Scientist: The target is magnesium-dependent phosphatase-1 from a Planctomycetota bacterium, possibly just one domain of it: MHYKLFVFDLDETLWTVSEGLCSLLKPPFNFTAPDRLETNEGFWIELKPGVHNLFTFLKEQEVYISLASRNDHKPTMEILSAFGLSDGLTYPQIGWRSKDEMLTRIIRSIYRRDKVKIKPDEVFFLDDWPDNIKPAREWGATALLYGQDVLSHDELVRMLE

The starting design is an 86-residue minibinder: NDLEEKLLARLARRADRADHMSPKELQRFIYIIKRMLRKSAKSGGSSPSFLAALRKYYRAFRKIYDASKDDEDDEEDDERDDEDDQ

Co-folded model of the target and the binder:
């Protein structure tokens, strides 16, 4: 495995959100299906197919897994925990920063904790938003546009195998 | 539809208080609106009145944000937490 760090966007990348942003969803969150949460107001969030398998695959590869999401931290972490995705994340960046700043913060924090230097070209970045792809590529990551460069998480696993 | 009406109500309440929003909060709502517009464009299922209202709120928040840009360094919480690269 060439990549040492995998960084994922959330909304419309790992999950589908009723109106595009999970931070609009107010708790409590109730399961209406195994991978689908709803709020009392009827907003919903549904984990995309293959995400659990993707995370299981990556955990077996002994790589770092992190997030880069422009969302409010607390409600987003609640949703991640509900889907069982909060464990094994390394310095997930959930807040209101640019994606390249988030990538920098992740690799810097890993170096500070583990003394592992991760080069930008060892970072895989997945995002559904075209405006985030070019800056991440200019930062030096392998950045793919979900919904264009890769169409499903099962396809992504096959590409990485 | 019902979720569209709820979202517009939330945006309207925020627009009524936009002069009290920090640049960071304004960026948040500008981003929220941009994502809604992109999702609506991909799905094609949103009502014309919803899209018109979203564009109206986008322009309103963007105008206030652009007027406040010269104060951004004084209001960034990220400067307290910004350990990245430096």
């Amino acid at each position: 495995m060439h990549y040492k760090l995998f960084v994922f966007d959330l909304d419309e990348t790992l999950w589908t959100v009723s109106e595009g942003l999970c931070s609009l969803l107010k708790p409590p969150f109730n399961f209406t299906a195994p991978d689908r949460l709803e709020t009392n107001e009827g907003f919903w969030i549904e984990l995309k197919p293959g995400v659990h398998n993707l995370f299981t695959f990556l955990k077996e590869q002994e790589v770092y897994i992190s997030l880069a999401s422009r969302n409010d931290h607390k409600p987003t972490m609640e949703i991640l925990s509900a889907f069982g995705l909060s464990d094994g994340l390394t310095y997930p960046q959930i807040g209101w920063r640019s994606k390249d700043e988030m990538l920098t913060r992740i690799i810097r924090s890993i170096y500070r904790r583990d003394k592992v230097k991760i080069k930008p070209d060892e970072v895989f970045f997945l995002d559904d938003w075209p405006d985030n792809i070019k800056p991440a590529r200019e930062w030096g990551a392998t950045a793919l546009l979900y919904g264009q460069d890769v169409l499903s998480h099962d396809e992504l696993v096959r590409m990485l195998e | 539809n019902d979720l569209e009406e709820k979202l517009l109500a939330r945006l309207a309440r925020r627009a009524d208080r936009a002069d009290h929003m920090s640049p960071k909060e304004l960026q948040r709502f500008i981003y929220i609106i941009k994502r809604m517009l992109r999702k609506s464009a991909k799905s094609g299922g949103s009502s014309p009145s919803f899209l018109a209202a979203l564009r109206k709120y986008y322009r309103a928040f963007r105008k206030i944000y652009d007027a406040s840009k010269d104060d951004e360094d004084d209001e960034e919480d990220d400067e307290r937490d910004d350990e990245d690269d430096q």

What is the site like?

Colleague: It is mostly loops, with some strand and helix. Target Leu21, Leu24, Phe43, Trp96 and Trp129 offer hydrophobic surface among acidic residues such as Glu12, Glu41, Asp72 and Asp128. The binder meets them with two helices. All structures and outcomes here are computed, with no measured affinities behind them.

Scientist: Each step edits the best design so far, the incumbent. Does Asp2Arg + Arg28Lys leave predicted affinity intact?

Colleague: It actually increases, so this becomes the incumbent. In the binder's second helix, Lys28 keeps arginine's salt bridge to target Asp72 and its packing against Trp96. Position 2, in the first helix, has no stable contact before or after. The contacts don't explain the gain, and neither edit can be credited alone.

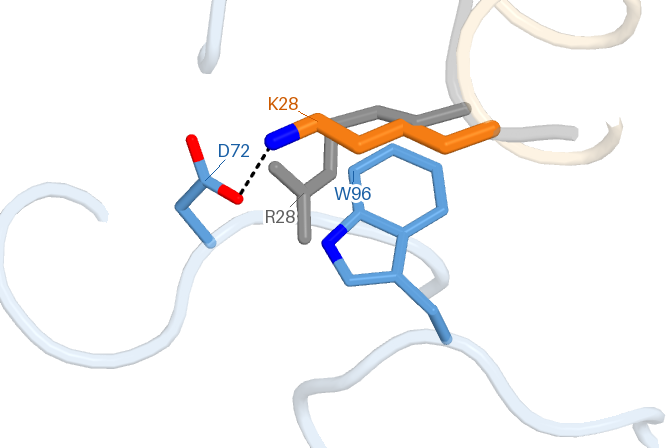
Arg28Lys beside target Asp72 and Trp96, with the old side chain gray, the new one orange and target residues blue. In every panel, a dashed line is a polar contact in that particular model; some don't hold up in repeat predictions, and the text doesn't count them.

Scientist: Would you keep Arg10Phe + Tyr31Leu or drop it?

Colleague: Drop it; predicted binding suffers badly. Arg10, in the first helix, forms a salt bridge with target Glu41 and a hydrogen bond to the Leu24 backbone, which phenylalanine's ring cannot do. Tyr31, in the second, lies against target Leu21, Arg70 and Trp96. The variant has no reliable placement, so its contacts are unknown.

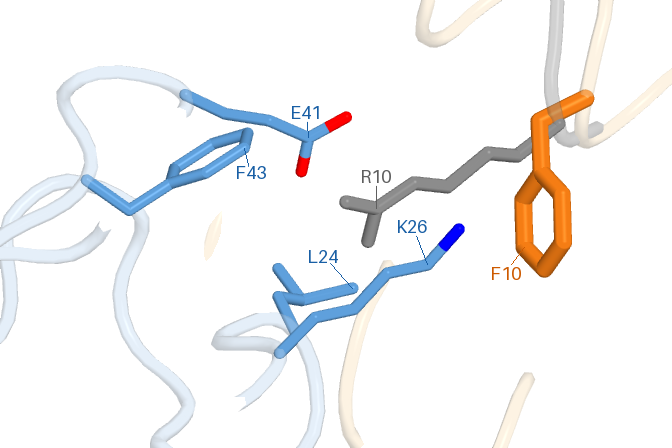
Arg10Phe laid onto the earlier pose, near target Leu24, Lys26, Glu41 and Phe43.

Scientist: Does Leu3Met + Arg35Asn disrupt association with the target?

Colleague: Yes, predicted association weakens, and the binder shifts. Met3, in the first helix, keeps target Phe43 but trades Gly42 for Glu19. Asn35, in the second, still touches target Leu21 and Trp129 but loses arginine's Asp128 salt bridge and Asp11 backbone hydrogen bond. A short, neutral side chain may suit this acidic spot poorly.

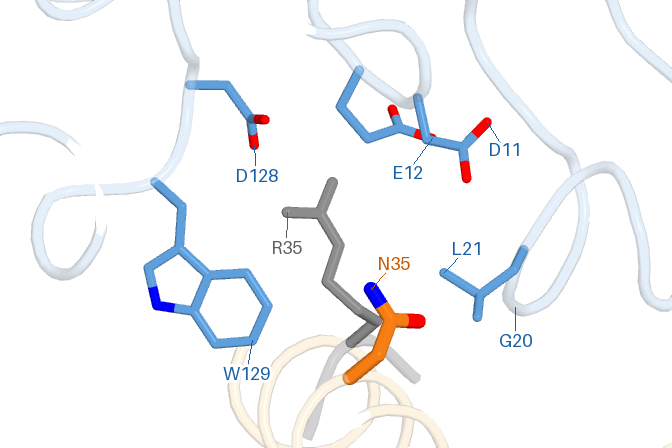
Arg35Asn amid target Asp11, Leu21, Asp128 and Trp129.

Scientist: Does Tyr31Arg + Lys39Met make the binder stick better?

Colleague: No, modelled binding is far worse, with no trustworthy pose. Arginine would replace an aromatic ring with a positive charge beside target Arg70. Methionine cannot reproduce the bonds that Lys39, in the second helix, makes to target Glu12 and the Val17 backbone. Either could be responsible.

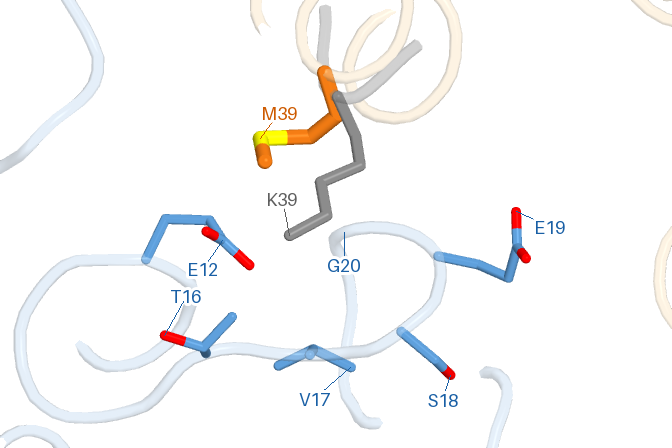
Lys39Met laid onto the earlier pose, near target Glu12, Val17, Glu19 and Gly20.

Scientist: Is binding lost with Arg10Asn + Lys39Thr?

Colleague: Yes, predicted binding declines. Asn10 makes no lasting contact. Thr39 hydrogen-bonds to the target's Gly20 backbone but gives up Glu12, Val17 and Glu19. Both edits shorten a side chain and remove a salt bridge, which probably explains the decline.

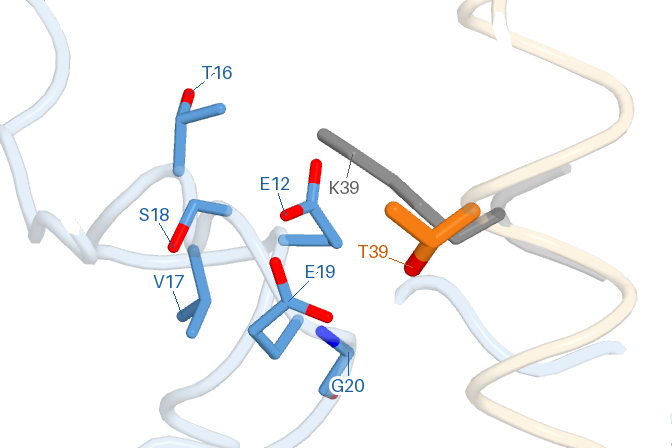
Lys39Thr near target Glu12, Val17, Glu19 and Gly20.

Scientist: Does Lys28Ser + Glu76Ala leave affinity intact?

Colleague: No, computed affinity drops sharply. Ser28 still touches target Trp96, but the Asp72 salt bridge is gone. Binder position 76 is in a loop and engages nothing either way. Since arginine and lysine both make that bridge, I suspect the lost charge.

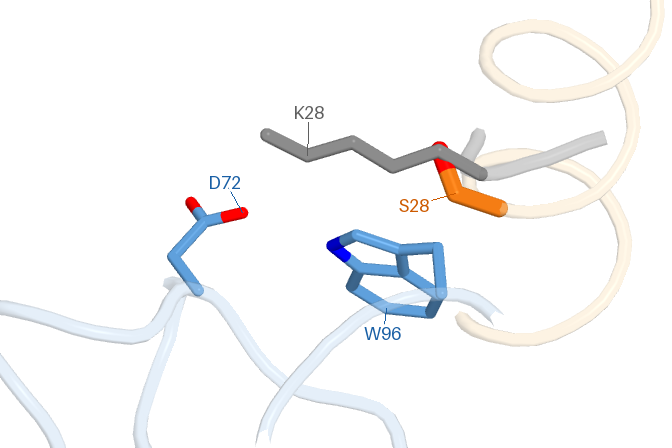
Lys28Ser beside target Asp72 and Trp96.

Scientist: Would you keep Arg14Ile + Arg35Lys or drop it?

Colleague: Keep it; predicted binding improves, making this the incumbent. Position 14, in the first helix, has no stable target contact as either residue. Lys35 retains packing on target Leu21 and Trp129 while losing the bonds to Asp11 and Asp128, so those appear dispensable. Binder Tyr31 exchanges target Leu21 for Trp129, and binder Lys39 adds packing against target Glu12. Which edit helps is unresolved.

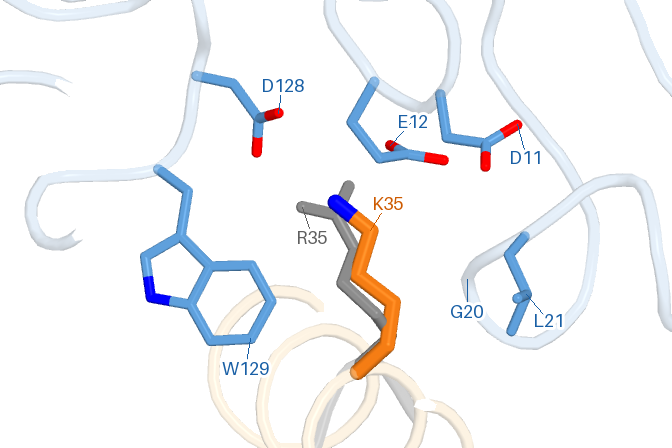
Arg35Lys amid target Asp11, Leu21, Asp128 and Trp129.

Scientist: Does Arg10Ile + Gln86Asn disrupt association?

Colleague: Yes, modelled association weakens and the pose moves. Ile10 only grazes target Leu24 and Phe43, without arginine's salt bridge or hydrogen bond. Position 86, the binder's last residue, stays unengaged, so position 10 is the likelier cause.

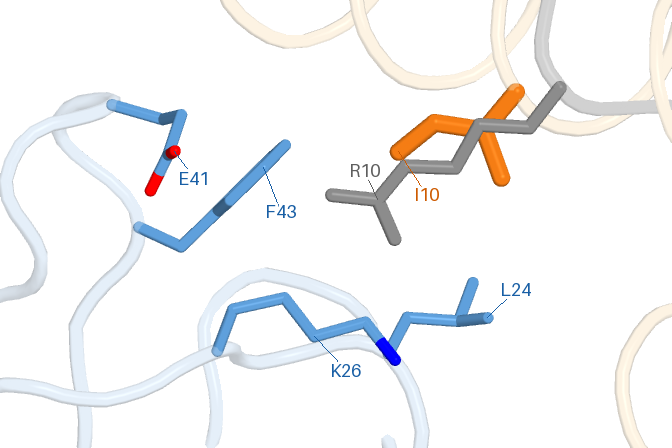
Arg10Ile near target Leu24, Lys26, Glu41 and Phe43.

Scientist: Does Pro23Leu + Gln86Thr make it stick better?

Colleague: No, predicted binding stays roughly where it was, and the incumbent stands. Neither position 23, in the binder's second helix, nor its tail end holds onto the target before or after.

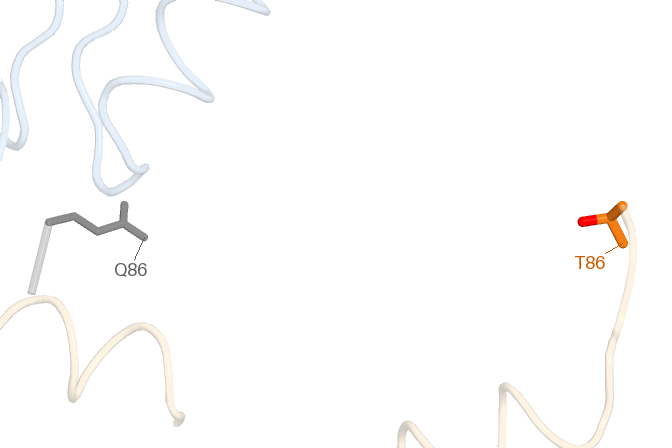
Gln86Thr, with the old binder laid onto the new pose and no target residue close enough to draw.

Scientist: Is binding lost with Arg10Ile + Arg13Asp?

Colleague: Yes, computed binding declines steeply. Ile10 keeps only target Phe43, the binder shifts, and its Ile32 leaves target Trp96 for Leu24. Position 13, in the first helix, has no stable contact either way. This is a larger loss than the earlier Ile10 variant, perhaps because aspartate adds negative charge facing an acidic site.

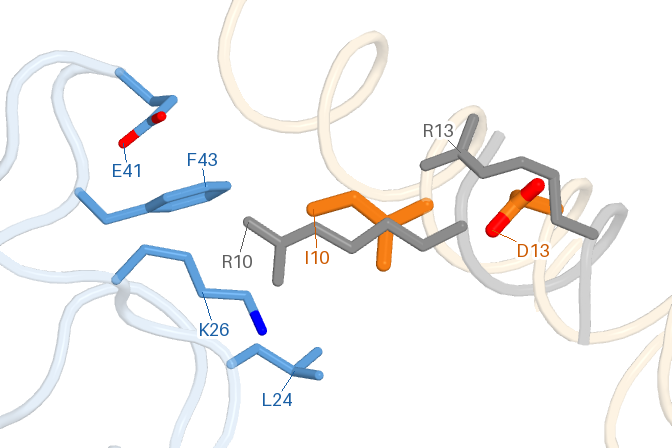
Arg10Ile + Arg13Asp, with target Leu24, Lys26, Glu41 and Phe43.

Scientist: Does Met21Phe + Phe29Tyr leave affinity intact?

Colleague: Yes, predicted affinity is about the same, so the edits are not carried forward. Binder position 21 lies in a loop and 29 in the second helix, and neither engages the target with either side chain.

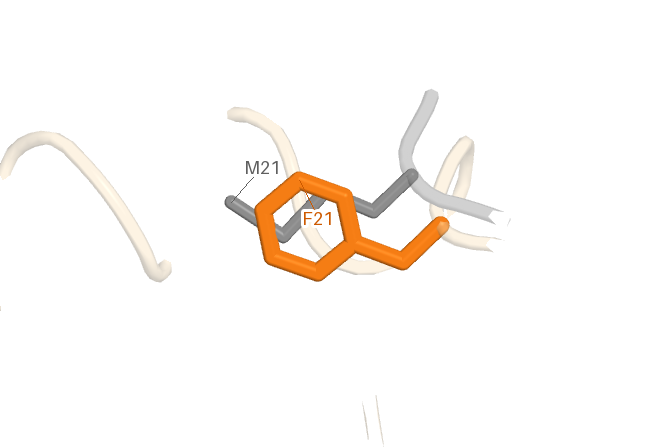
Met21Phe, with no target residue close enough to draw.

Scientist: Would you keep Asn1Ser + Gln86Thr or drop it?

Colleague: Either way; predicted binding hardly moves, and the incumbent stays. These swap small or neutral polar residues at the binder's two ends, where no persistent contact is made or lost.

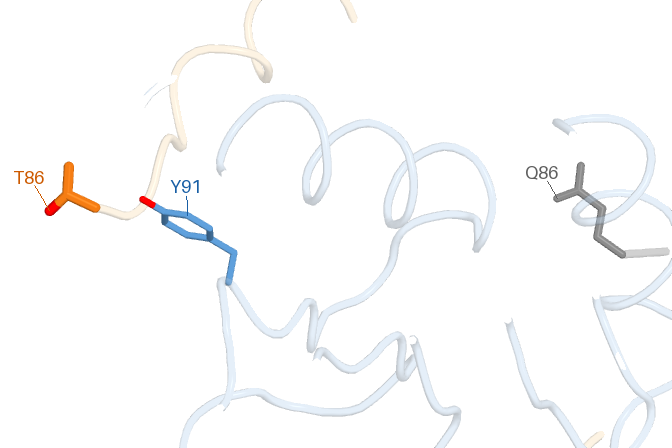
Gln86Thr near target Tyr91, with the old binder laid onto the new pose.

Scientist: Does Arg2Leu + Ile32Arg disrupt association?

Colleague: Yes, severely in the prediction, which finds no dependable pose. In the incumbent, Arg2 now hydrogen-bonds to the target's Glu41 backbone, and Ile32, in the second helix, rests on target Leu21 and Trp96. Putting a charge on that greasy surface is plausibly costly, though losing Arg2 may contribute.

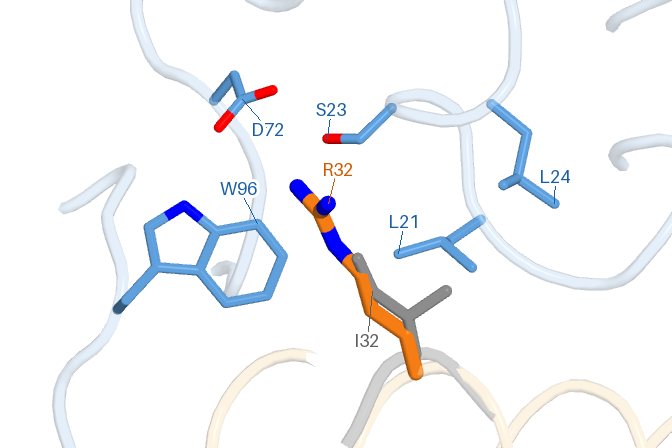
Ile32Arg laid onto the earlier pose, near target Leu21, Leu24, Asp72 and Trp96.

Scientist: Does Lys35Asn + Gln86Asn make it stick better?

Colleague: No, it makes predicted binding much worse. Asn35 keeps target Trp129 but loses Leu21, while the tail remains unengaged. The binder shifts, bringing like charges together: its Glu4 with target Glu19, and its Arg13 with target Lys26. Both Asn35 variants fare poorly, suggesting this position needs length or positive charge.

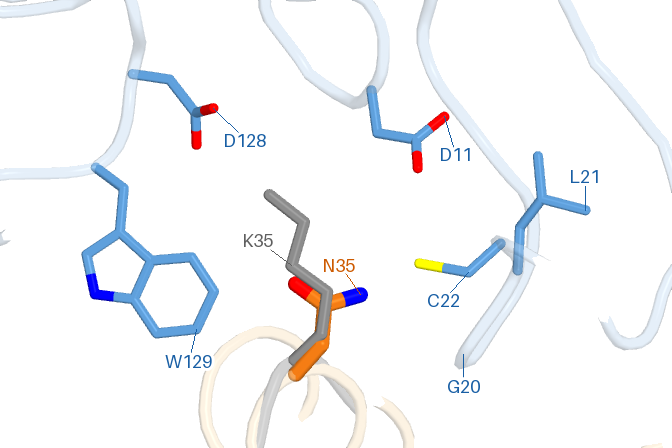
Lys35Asn amid target Leu21, Asp128 and Trp129.

Scientist: Is binding lost with Ile32Phe + Lys42Asn?

Colleague: Yes, modelled binding falls a long way. Phe32 keeps target Leu21 but leaves Trp96 for Glu19 and Leu24 as the pose changes. Asn42, in the second helix, loses lysine's salt bridge to target Asp128. The ring may be too bulky, or the missing bridge may matter; this step cannot separate them.

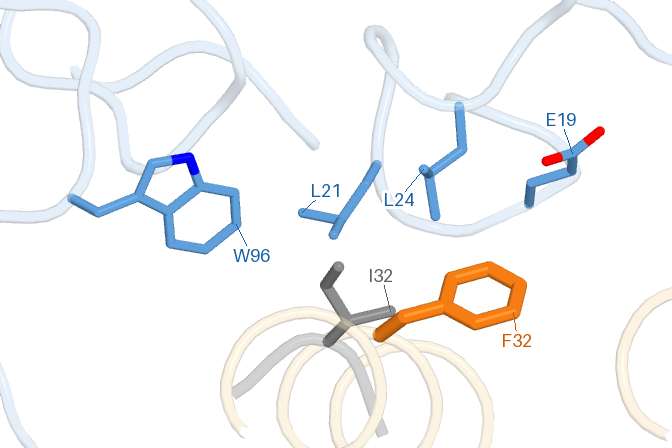
Ile32Phe among target Glu19, Leu21, Leu24 and Trp96.

Scientist: Does Lys6Pro + Arg10Tyr leave affinity intact?

Colleague: No, predicted affinity drops, and the binder moves. Pro6 loses lysine's packing against target Glu41 and may distort the first helix, since proline lacks a backbone hydrogen-bond donor. Tyr10 rests on target Leu24 but replaces neither of arginine's polar bonds.

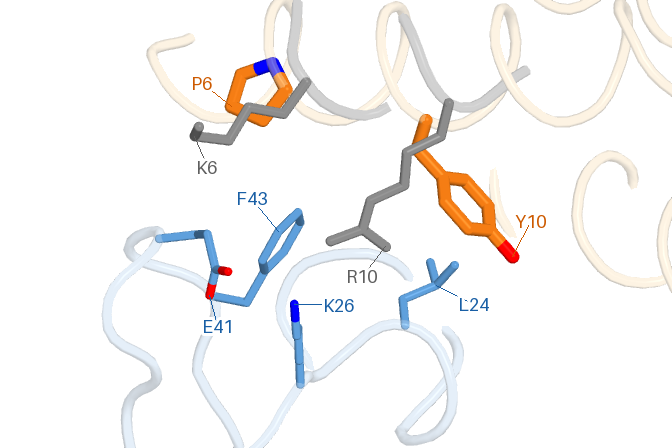
Lys6Pro + Arg10Tyr near target Leu24, Lys26, Glu41 and Phe43.

Scientist: Would you keep Tyr31Leu + Lys35Phe or drop it?

Colleague: Drop it; computed binding suffers heavily. Leu31 retains target Arg70 and Trp96 but loses Trp129. Phe35 adds target Asp11 and Gly20 to its Leu21 and Trp129 packing, yet the pose shifts. Extra contact evidently need not help, perhaps because an uncharged ring now sits against an acidic residue, though Leu31 could also be responsible.

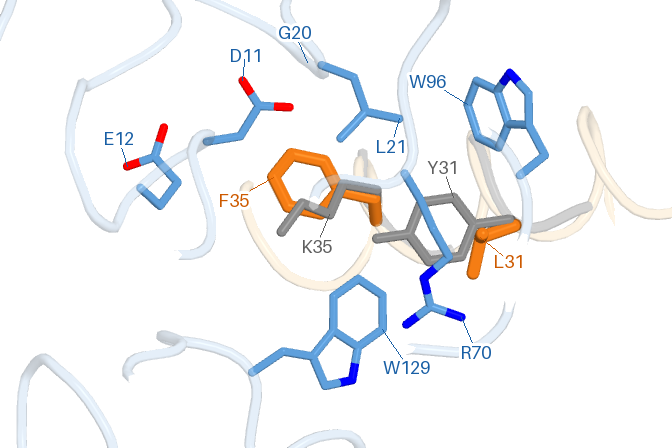
Tyr31Leu + Lys35Phe among target Asp11, Leu21, Arg70, Trp96 and Trp129.

Scientist: Does Arg10Glu + Glu83Gln disrupt association?

Colleague: Yes, predicted association is strongly disrupted. Glu10 turns arginine's like-charge encounter with target Lys26 into a salt bridge, but forfeits target Glu41, the Leu24 backbone and Phe43. Position 83, in the binder's tail, is unengaged throughout. The new bridge apparently cannot repay those losses.

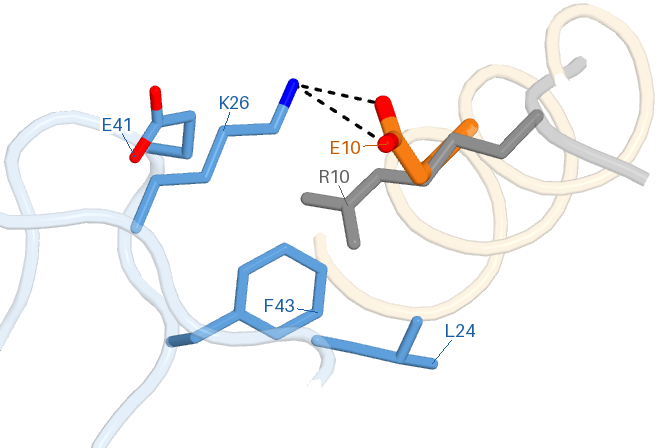
Arg10Glu near target Leu24, Lys26, Glu41 and Phe43.

Scientist: Which design comes out best overall?

Colleague: The one carrying Asp2Arg + Arg14Ile + Arg28Lys + Arg35Lys. It has a confidently modelled interface and is predicted to bind far better than the start: NRLEEKLLARLARIADRADHMSPKELQKFIYIIKKMLRKSAKSGGSSPSFLAALRKYYRAFRKIYDASKDDEDDEEDDERDDEDDQ

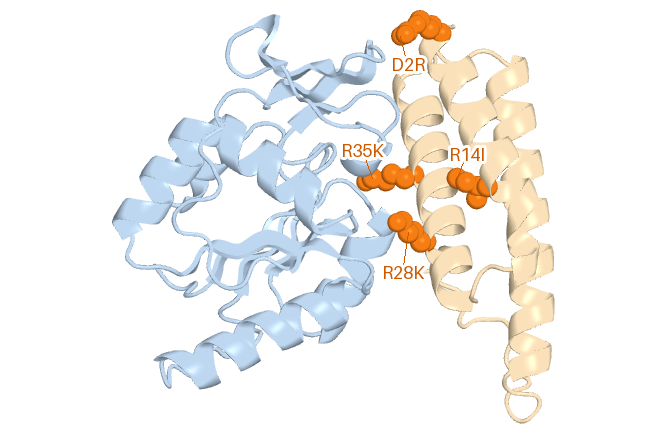
The final complex, with the target pale blue, the binder pale orange and side chains that differ from the start as orange spheres.

Scientist: So what does this target want from a binder?

Colleague: The predictions favor long, positive side chains around a hydrophobic center, though the paired edits make individual assignments inferences. On the binder's first helix, they favor Arg10 reaching target Glu41 and the Leu24 backbone, with Leu3 and Leu7 against target Phe43. On the second, they favor lysines at 28, 39 and 42, paired with target Asp72, Glu12 and Asp128 respectively. Binder Lys35 lies along target Leu21 and Trp129, aromatic Tyr31 against both target tryptophans, and compact, hydrophobic Ile32 against target Leu21 and Trp96.

They disfavor replacing Arg10, shortening or neutralizing those lysines, losing the ring at 31, putting charge or bulk at 32, and placing proline within the first helix. The edits tried at the binder's two ends and at 21, 23 and 29 appear to offer little.